The target was the ABC transporter domain of the macrolide export protein MacB from Mannheimia succiniciproducens: IEIKELNRYFGEGENTVHVLKNISVNIEKGDFVAIIGQSGSGKSTLMNIIGCLDTATSGSYKIDGKETNELTSDQLSDLRSQKFGFIFQRYNLLSALTAAENVALPAIYAGKSQSERLARAEELLKKLGLDGKEKNKPSELSGGQQQRVSIARALMNGGEIILADEPTGALDSHSGENVLEILRQLHSEGHTIIMVTHDKNIAASANRIIEIKDGEIIDDTQKHPVQNTVNNQSKAKSR

The starting binder was a nanobody (VHH): QVQLQESGGGLVQPGGSLRLSCAASGTPLSPLAQGWYRQAPGKERELVASIFPGDETDYAESVEGRFTISRDNVKNTLYLQMNSLKPEDTAMYYCRDNWRGSWGQGTQVTVSS

The site was largely helical, with a loop contributing G129, D131 and K133. Residues are numbered sequentially along each chain, without antibody numbering. In the binder's CDR1, P31 and L32 rested against the target helix bearing E181 and Q185. In CDR2, F52 lay against target L128, G129, R148 and N178, while E56 engaged target Q145 and R148. In CDR3, W99 sat among target K127, L128, I182, Q185, L186 and E189. Framework residues Y37 and L47 met target D131. All structures were modelled, and all effects on binding were predicted from those models rather than measured.

The first mutant combined the binder substitutions P31F and F52Y, and predicted binding was greatly reduced relative to the parent, here the starting design. The mutant could not be placed reliably on the target. A bulky ring beside target E181 and Q185, or an added hydroxyl near target L128 and R148, may have been hard to accommodate, but the two effects were not separable.

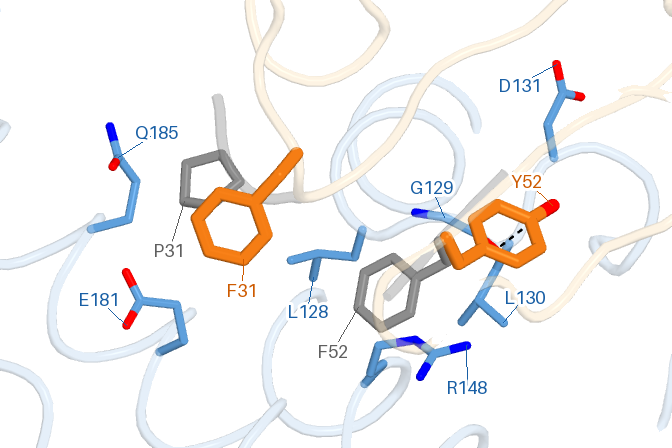
Binder P31F and F52Y near target L128, R148, E181 and Q185, with old side chains gray, new ones orange and target residues blue. In every panel, a dashed line is a polar contact in that particular model; the discussion ignores those that don't recur across predictions.

E56L was strongly disfavored by the calculation. The parent's glutamate had formed a hydrogen bond with target Q145 and a salt bridge with target R148. Leucine can make neither, which plausibly explains why no dependable binding mode emerged.

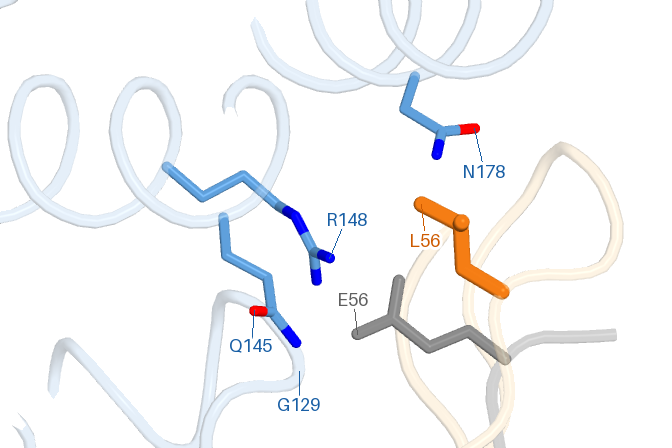
Binder E56L beside target Q145 and R148.

Together, A33Q and N98S were predicted to destabilize the complex severely. Both original residues had only grazed the target around K126 and K127, and the mutant's placement was uncertain. Glutamine may have needed more room than alanine, but such light contacts did not explain the size of the loss.

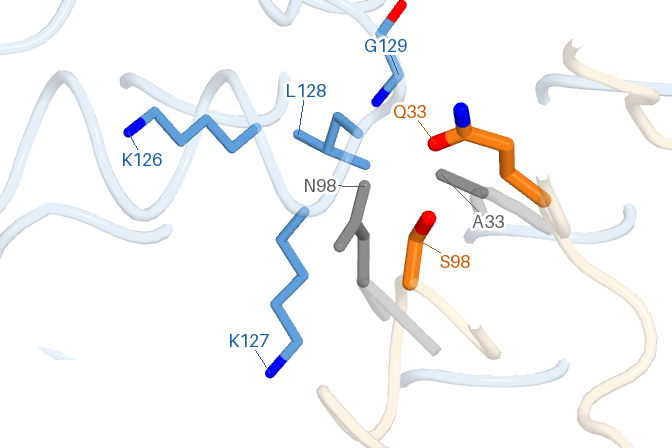
Binder A33Q and N98S with target K126, K127, L128 and G129.

With F52V and D58E, predicted binding was reduced. E58 reached target K133 to form a salt bridge, but V52 kept only the contact with target G129, giving up L128, R148 and N178. Binder E56 also lost its hydrogen bond to target Q145. The loss of aromatic packing probably outweighed the new charge pair.

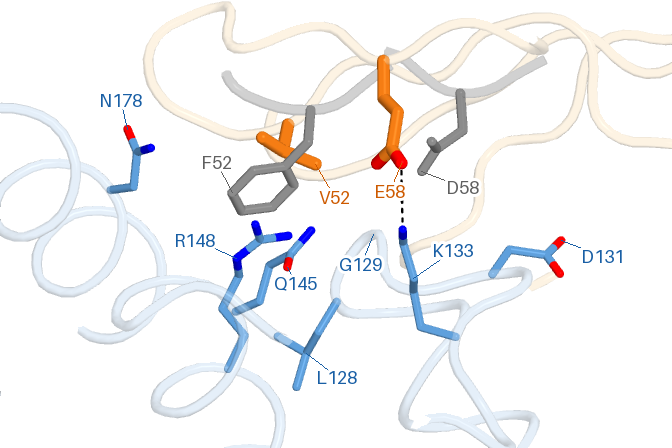
Binder F52V and D58E among target L128, G129, K133 and R148.

The pair F52Y and E56V was predicted to impair binding greatly. No reliable arrangement of the complex was found. Valine could not reproduce the glutamate's polar bonds to target Q145 and R148, while the tyrosine's share of the loss was unclear.

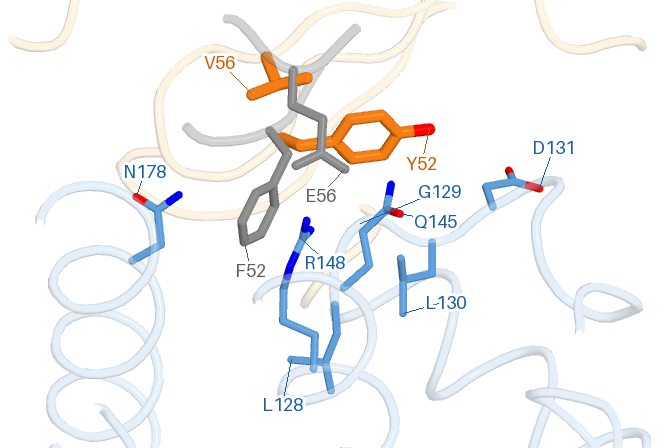
Binder F52Y and E56V near target L128, Q145, R148 and N178.

On its own, E56V was also strongly disfavored by the calculation. The valine merely brushed target R148, with neither the salt bridge nor the hydrogen bond to target Q145. Taken with E56L, this suggested that the site needed a polar, probably acidic, partner here.

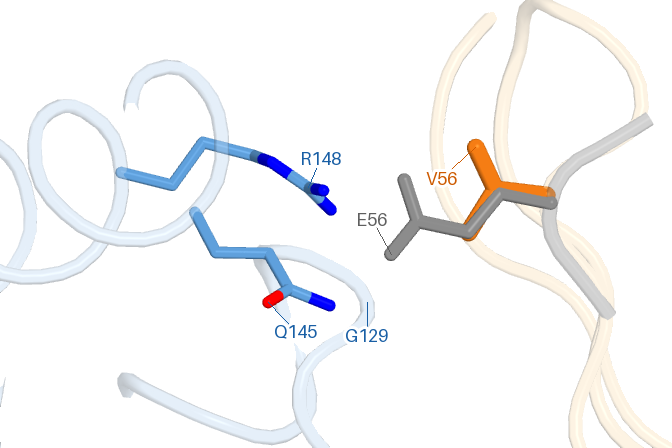
Binder E56V with target G129, Q145 and R148.

Combining L32M with F52V reduced predicted binding. Methionine preserved the leucine's contacts with target E181, I182 and Q185, whereas V52 again reached only target G129. The missing ring was therefore the likelier cause, although F52V was not tested alone.

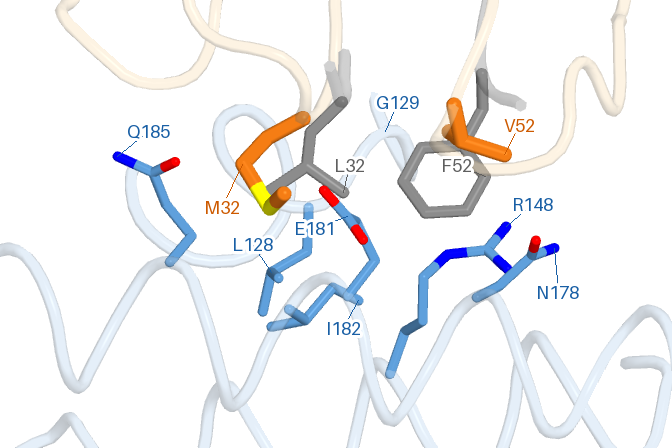
Binder L32M and F52V near target G129, R148, I182 and Q185.

The mutant carrying D58K and N98S showed a large drop in predicted binding. Its position on the target was unresolved. Binder D58 had lain near target D131 and K133, so a lysine might have been repelled by K133, but N98S, shared with an earlier disfavored mutant, could equally have been responsible.

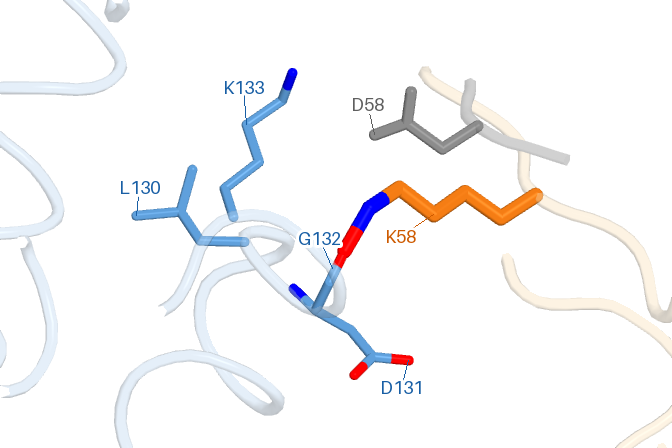
Binder D58K beside target D131 and K133.

P28T with P53L left predicted binding essentially unchanged, and the parent was kept. Position 28 made no persistent target contact in either form. L53 exchanged a backbone hydrogen bond to target N178 for packing against N178 and E181, while binder P31 and L32 lost contact with E181 and binder E56 lost its bond to target Q145. Gains and losses appeared to cancel.

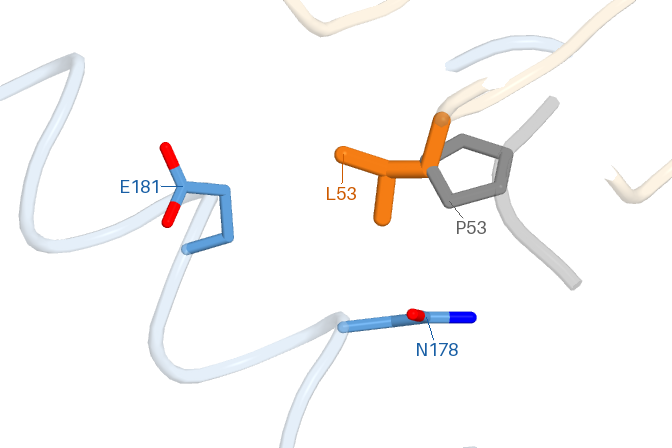
Binder P53L with target N178 and E181.

R100Y was predicted to improve binding, and this mutant became the parent. The arginine had made no lasting target contact, and the tyrosine only skimmed target Q185. Elsewhere, binder Y37 gained packing against target D131, and binder W99 lost contact with target I182. These small shifts did not clearly account for the improvement.

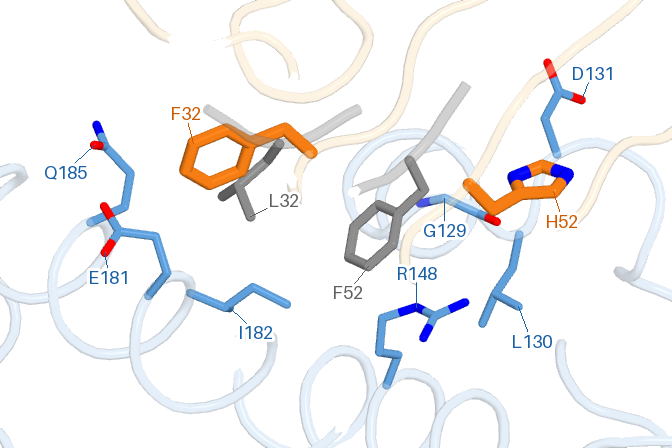
Binder L32F and F52H near target G129, R148, I182 and Q185.



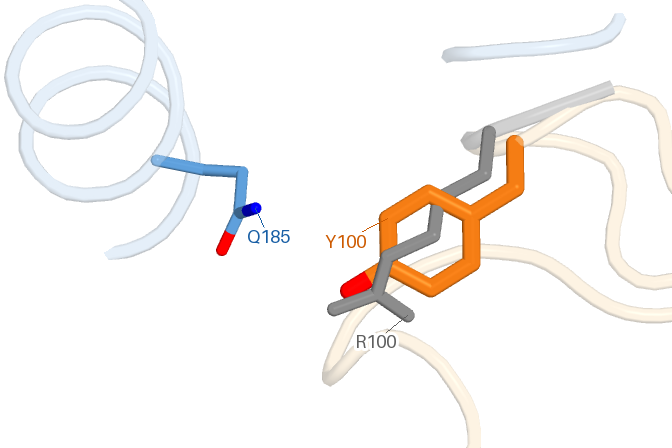
Binder R100Y beside target Q185.

Added to R100Y, the substitutions L32V and R96N were favored by the calculation, and both were carried forward. V32 contacted target L128 and I182, where leucine had contacted I182 and Q185. N96 replaced a salt bridge to target E123 with a hydrogen bond to target K126, and binder F52 drew away from target L128 and G129. A neutral amide may suit the neighborhood of a lysine better than arginine does, but neither substitution could be credited alone.

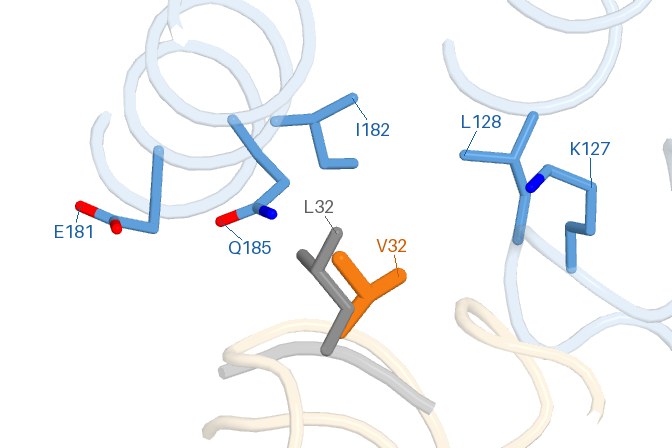
Binder L32V among target L128, I182 and Q185.

On this parent, P53R was predicted to stabilize the complex and was retained. Proline had offered a backbone hydrogen bond to target N178, whereas arginine both hydrogen-bonded to N178 and lay against N178 and E181. Binder D55 gained a hydrogen bond to target H174 and binder F52 regained target L128, although binder V32 lost its packing. Since leucine had supplied packing here without a net gain, combining it with hydrogen bonding seemed to matter.

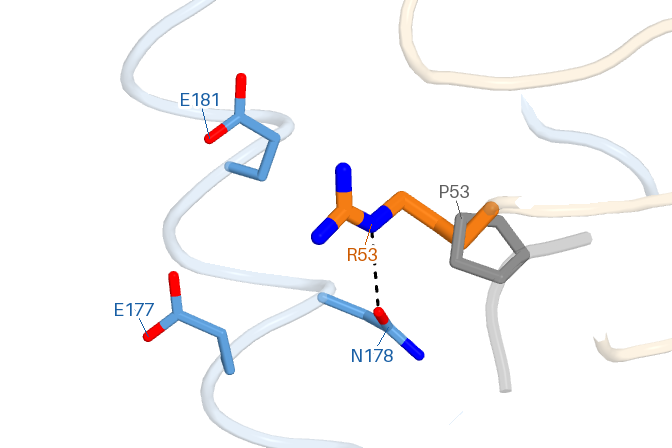
Binder P53R with target E177, N178 and E181.

Introducing F52R and N98E into the new parent sharply reduced predicted binding. The mutant had no trustworthy placement. Arginine would have put a positive charge near target R148 in place of a ring that contacted target L128 and I182, while N98E added a charge where asparagine had rested against target K126.

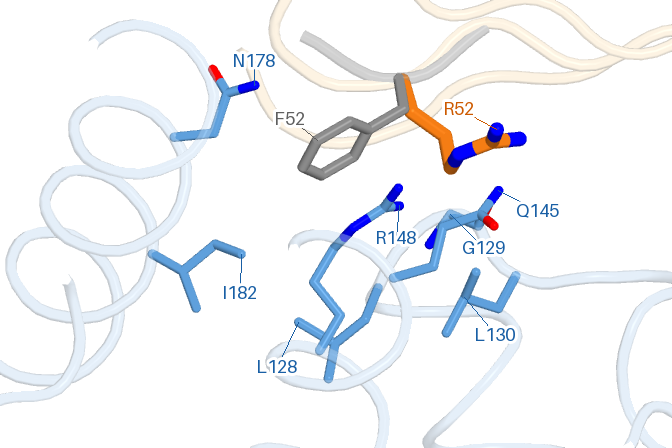
Binder F52R, laid onto the parent's pose, near target L128, R148, N178 and I182.

N98E alone was likewise predicted to impair binding severely. The glutamate still lay against target K126, but its charge came close to target D131. Repulsion from that aspartate probably outweighed any attraction to the nearby lysines, and this substitution could have sufficed to explain the preceding result.

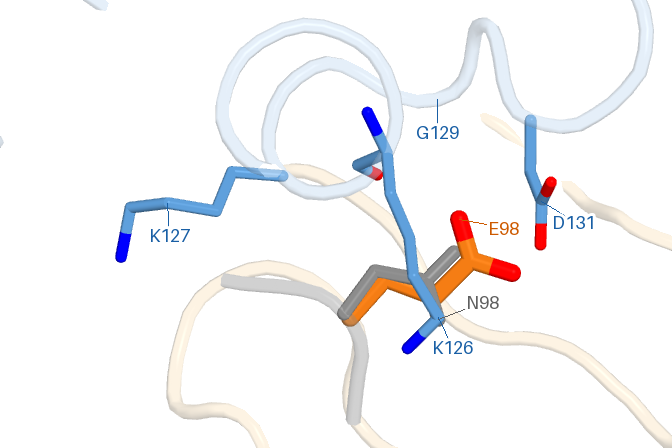
Binder N98E beside target K126, K127 and D131.

The best design therefore carried L32V, P53R, R96N and R100Y. Its modelled interface was well defined, and its predicted binding was greatly improved over the start: QVQLQESGGGLVQPGGSLRLSCAASGTPLSPVAQGWYRQAPGKERELVASIFRGDETDYAESVEGRFTISRDNVKNTLYLQMNSLKPEDTAMYYCNDNWYGSWGQGTQVTVSS

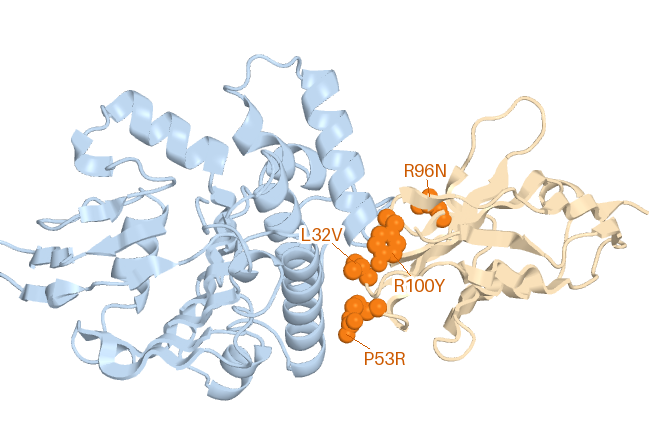
The final complex, with the target pale blue, the binder pale orange and side chains that differ from the start as orange spheres.

Overall, the predictions favored a binder with glutamate at position 56 to pair with target R148 and Q145, and a long polar side chain at 53 to pack against and hydrogen-bond to target N178. Phenylalanine at 52 appeared preferable, though it was only ever replaced alongside another substitution. Near target K126, neutral asparagines at binder 96 and 98 fitted well, with N96 favored only in company with V32. Tyrosine was preferred to arginine at 100 for reasons that remained unclear. Binder W99 provided broad packing, and Y37 and L47 held target D131, but none of these was varied. The calculations argued against aliphatic residues at 56 and a negative charge at 98 and, less directly, against replacing the phenyl ring at 52 or placing serine at 98.